Shaping a minibinder for an Aureimonas Hpt domain

The binder covers a largely helical surface of an Hpt domain-containing protein from Aureimonas, where a strip of hydrophobic side chains runs between polar and charged residues. All structures and binding outcomes here are computer predictions, not measurements.

Target sequence: MTRSATALKMSATKPVMPSEPRPSRTRPVDLVFLSQKTGGDRQIERDVLALLRSQVALIIQRAPHATRDEVRQMACAIRGAGRHVGAFAVADSAAELARADEAGYRTAYAAFMDELVTTADFLRSLD

Starting binder, 65 residues: SEEEEDEEELEYARGKIEYYTRALKLLSKSSSSSSTILAWQVNFMLQLSIIFYRLIKRRRRRRRQ

The binder's second helix lies along the strip. Its F44, L48 and I51 gather around target L51, with I37, W40 and Q41 to one side and F52 and L55 to the other. Binder S34 hydrogen-bonds to target E70 at one end, and binder arginines pair with target D41 and D47 at the other. Substitutions always refer to the binder.

The predicted outcome of L48->F is a loss of binding. The leucine rests against target L51 and A81, whereas the mutant has no reliable placement on the target. A rigid aromatic ring may be too bulky for this spot.

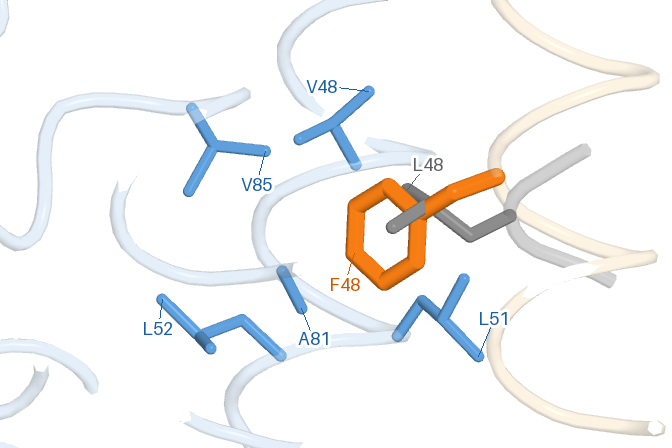
L48->F beside target L51, A81 and V85, with the old side chain gray, the new one orange and target residues blue. Only one of the repeated predictions is pictured each time, with dashes for its possible hydrogen bonds; only those that persist from model to model count as bonds in the text.

The pairing of Q41->M and L55->I is worth a look, because it impairs predicted binding. Q41 hydrogen-bonds to the backbone of target Q73, which methionine cannot mimic, and isoleucine reshapes the side chain touching target T38 and I44. Either could explain why the mutant's position becomes uncertain.

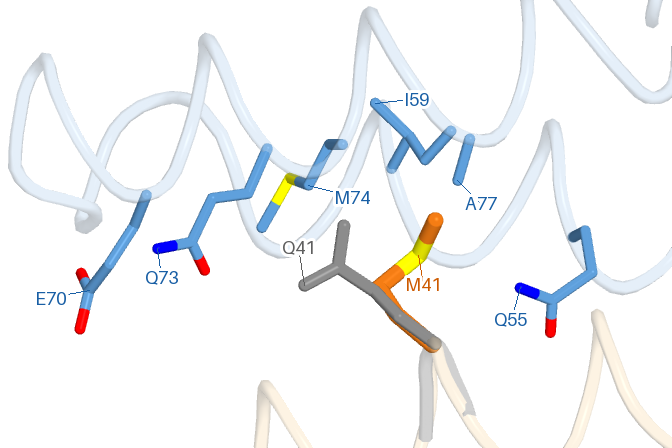
Q41->M, overlaid on the earlier pose, near target Q55, Q73 and M74.

Relative to the running best, I37->V, L48->A and R58->Y make a poorer predicted binder, with no dependable pose. The smaller side chains offer less surface to target M74 and L51, respectively, and tyrosine cannot keep the salt bridge to target D41. Their individual costs are unknown.

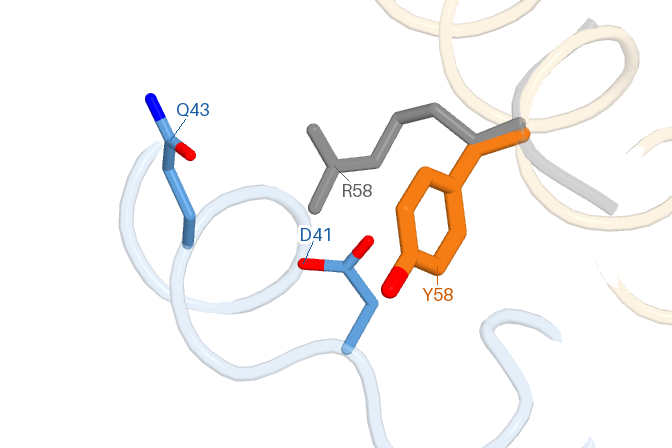
R58->Y, overlaid on the earlier pose, near target D41 and Q43.

The mutant with E7->K and A13->L behaves as an improved binder in the model. Both positions lie in the first helix and make no lasting target contact before or after. Yet binder F44 now reaches target A77, and binder F52 reaches target H84, suggesting an indirect effect on how the binder sits. Both substitutions enter the running best.

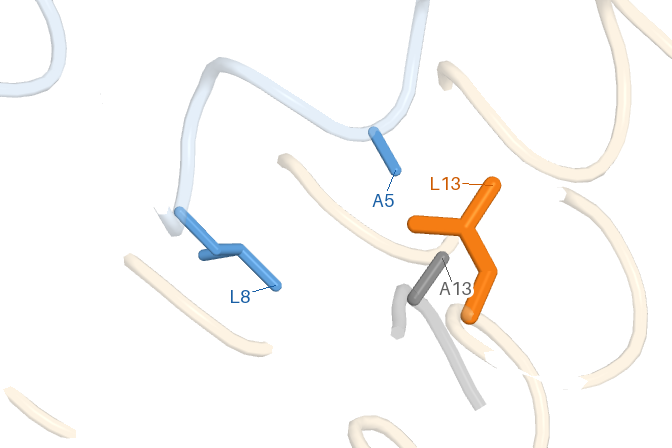
A13->L with target A5 and L8.

With E9->F, F44->I and L55->V installed, the binder is predicted to be far inferior, and no convincing complex forms. E9 only grazes the target, but F44 spans target L51, Q55, A77, I78 and A81, and L55 meets target T38, D41 and I44. Smaller, beta-branched replacements may cover these patches poorly and also suit a helix less well.

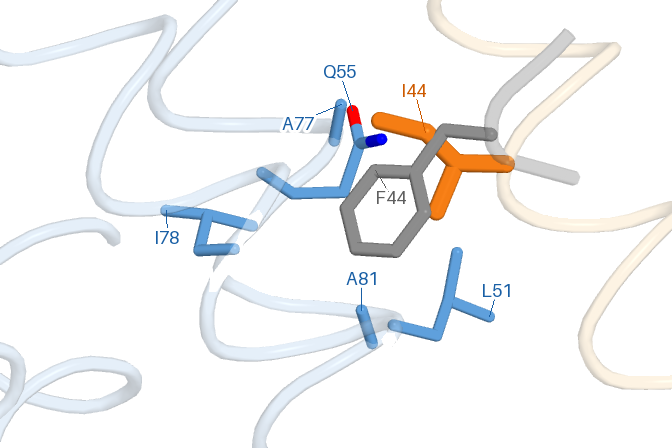
F44->I among target L51, Q55, A77, I78 and A81.

The computed outcome of Q47->K is a large loss of binding. The glutamine leans on target L51, and the lysine mutant finds no settled pose. A charge beside the hydrophobic strip might be costly in this sequence, but that contact alone does not explain so large a drop.

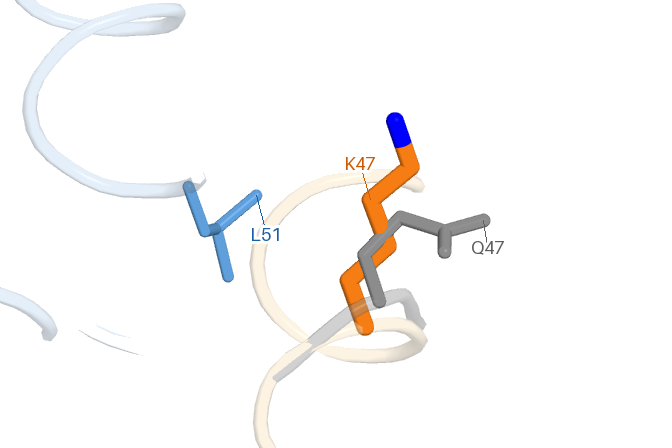
Q47->K next to target L51.

The combination of I37->Q, W40->L and M45->I merits a look, because it severely impairs modelled binding. I37 and W40 both touch target M74, with W40 also against target R62, while M45 just brushes target A77. Making position 37 polar and shrinking position 40 plausibly strips hydrophobic cover from this end, though the mutant cannot be placed well enough to tell.

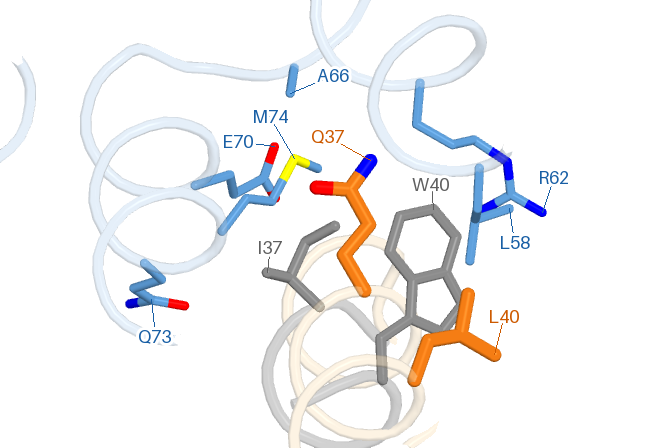
I37->Q and W40->L near target L58, R62, E70 and M74.

Against the running best, F52->M and R59->N make a much poorer predicted binder, whose placement is unresolved. F52 lies against target K37, H84 and V85, whereas R59 has no regular partner. The loss of the flat ring is the likelier cause, although this pair does not isolate it.

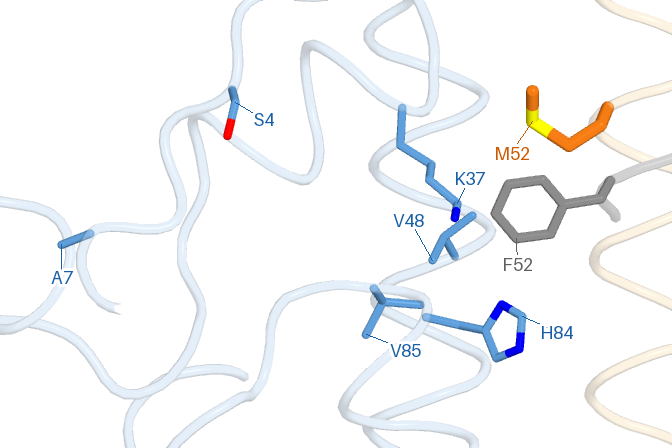
F52->M near target K37, V48, H84 and V85.

The T21->K mutant behaves as a greatly improved binder in the prediction. Neither side chain at this first-helix position keeps contact with the target. Elsewhere, binder Q41 moves its hydrogen bond from the backbone of target Q73 to target Q55, and binder S34 gains a hydrogen bond to target E70 as binder S33 loses its own. Lysine favors a helix more than threonine does and may steady the fold, but this is an inference. K21 is carried forward.

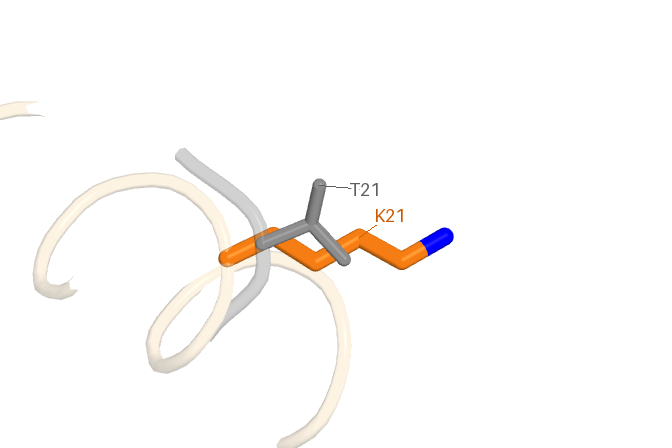
T21->K, with no target residue close enough to draw.

With W40->S and F44->L in place, the binder is expected to be far inferior. The tryptophan covers target L58 and R62, and the phenylalanine sits centrally between target L51 and A77. Removing both rings gives up much nonpolar surface, which probably explains the lack of a credible pose.

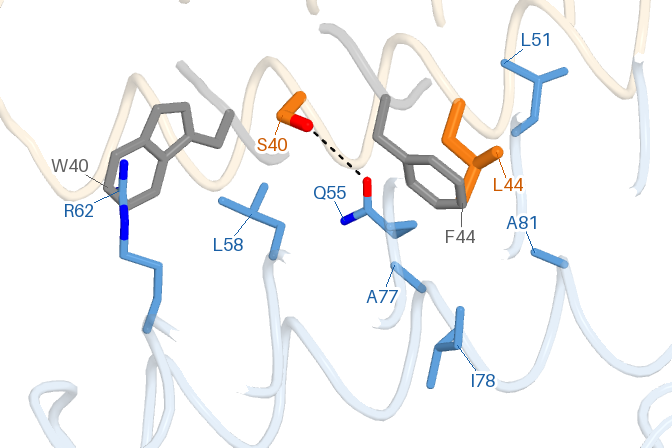
W40->S and F44->L near target L51, L58, R62 and A77.

The predicted result of F52->I is a large loss of binding. The ring contacts target K37, V48, H84 and V85, and without it the binder has no well-defined seat. This substitution stands alone, so hydrophobicity is evidently not enough here. Together with the methionine mutant, it suggests that the site prefers a broad aromatic face.

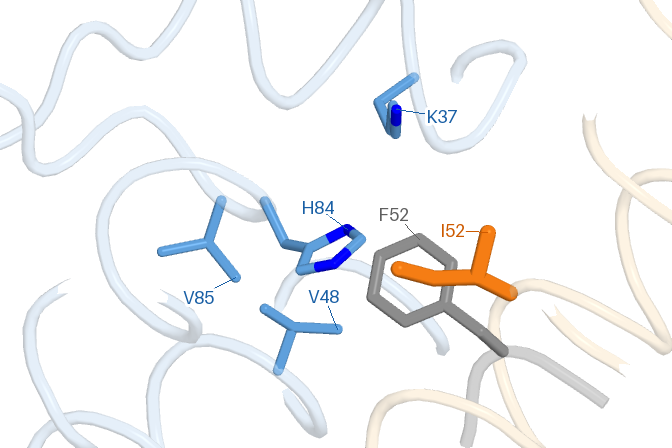
F52->I among target K37, V48, H84 and V85.

The set M45->L, Q47->K and S49->D deserves a look, because it improves computed binding. L45 rests on target A77, which methionine only skimmed. K47 keeps the contact with target L51, D49 has no steady target partner, and binder F44 loses touch with target I78. The closer fit at position 45 may help, but no substitution can take sole credit. Q47->K was very damaging alone in an earlier background, so its effect seems to depend on the surrounding sequence. All three join the running best.

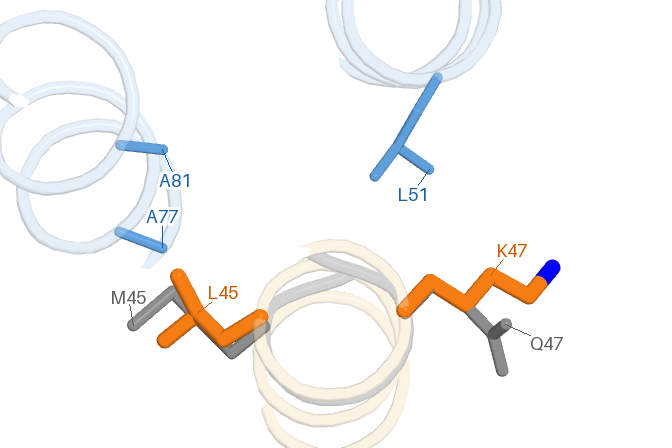
M45->L and Q47->K near target L51, A77 and A81.

Compared with the running best, F44->Y, K47->Q and L48->D yield a much poorer predicted binder. Y44 loses target A77, while Q47 still touches target L51. D48 hydrogen-bonds to target H84 but abandons the leucine's packing against target L51, A81 and V85. The hydrogen bonds from binder S34 to target E70 and binder Q41 to target Q55 also vanish. A new polar contact probably cannot repay putting a charge into the hydrophobic center.

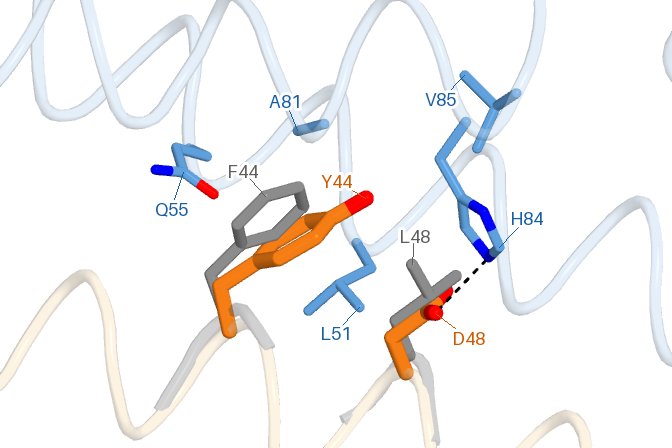
F44->Y and L48->D, with the old binder overlaid on the new pose, near target L51, A81, H84 and V85.

The mutant carrying I37->L and F44->L behaves as a severely compromised binder in the model. L44 keeps the ring's partners, and L37 adds target Q73 to target E70 and M74. However, binder W40 now engages target Q55 and I59, while binder S34 and Q41 lose their hydrogen bonds. Touching the same residues apparently does not guarantee the same fit.

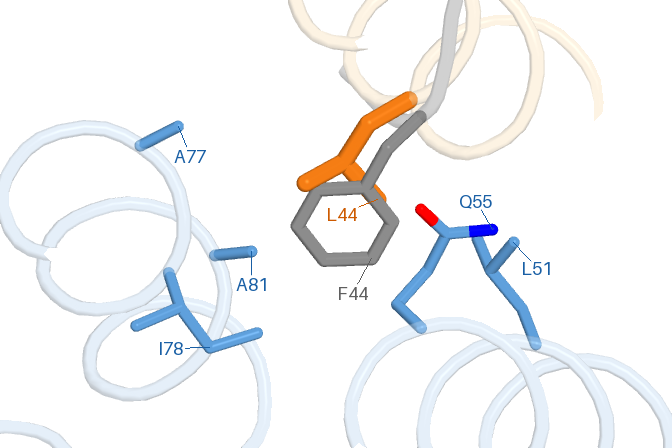
F44->L among target L51, Q55, A77, I78 and A81.

With S34->E and L38->A installed, the binder is predicted to be about equivalent. E34 keeps the backbone hydrogen bond to target E70 but trades the side-chain bond for a close approach of like charges. Position 38 only grazes target Q73 either way. This edge seems tolerant, and the running best is unchanged.

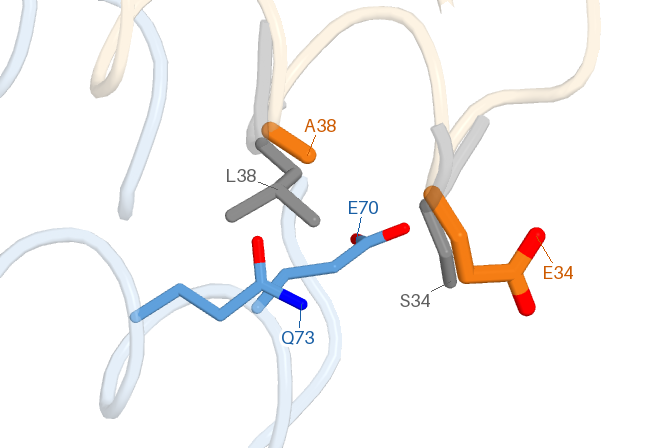
S34->E and L38->A near target E70 and Q73.

The modelled outcome of Q41->I is a loss of binding. Isoleucine contacts target Q73 and A77 but gives up target M74 and the hydrogen bond to target Q55. Binder L45 and L48 also slip off target A77 and V85, respectively. As with methionine here, the missing amide may matter, perhaps by holding the helix in register.

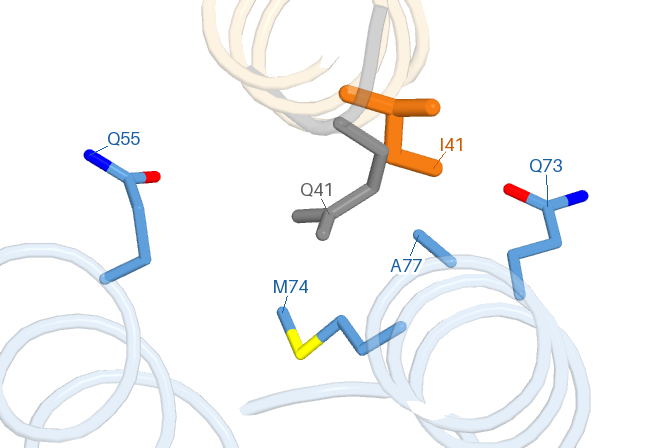
Q41->I near target Q55, Q73, M74 and A77.

The best design overall carries E7->K, A13->L, T21->K, M45->L, Q47->K and S49->D. It is predicted to bind far better than the start, with a confidently modelled interface.

Final binder: SEEEEDKEELEYLRGKIEYYKRALKLLSKSSSSSSTILAWQVNFLLKLDIIFYRLIKRRRRRRRQ

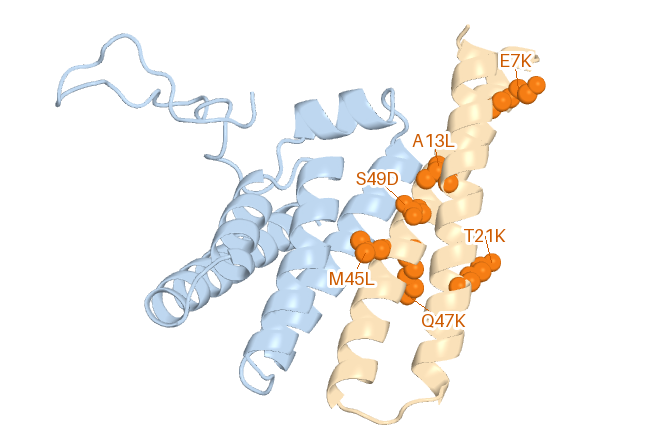
The final complex, with the target pale blue, the binder pale orange and side chains that differ from the start as orange spheres.

For this target, the predictions favor a helix that covers the strip around target L51, A77 and A81 with binder F44 and L48, supported by L45 and the untested I51. They favor an aromatic ring at binder position 52, against target H84 and V85, and a glutamine at 41 that can hydrogen-bond to target Q55. Binder I37, W40 and L55 supply flanking hydrophobic cover, and R54 and R58 pair with target D47 and D41, although none of these, nor F44, was tested alone. The predictions disfavor smaller side chains at 40 and 44, extra bulk or charge at 48, and nonpolar replacements at 41. Lysine at 47 is acceptable only in context. Residues away from the interface also count, above all binder K21, which gives a large predicted gain without steadily touching the target.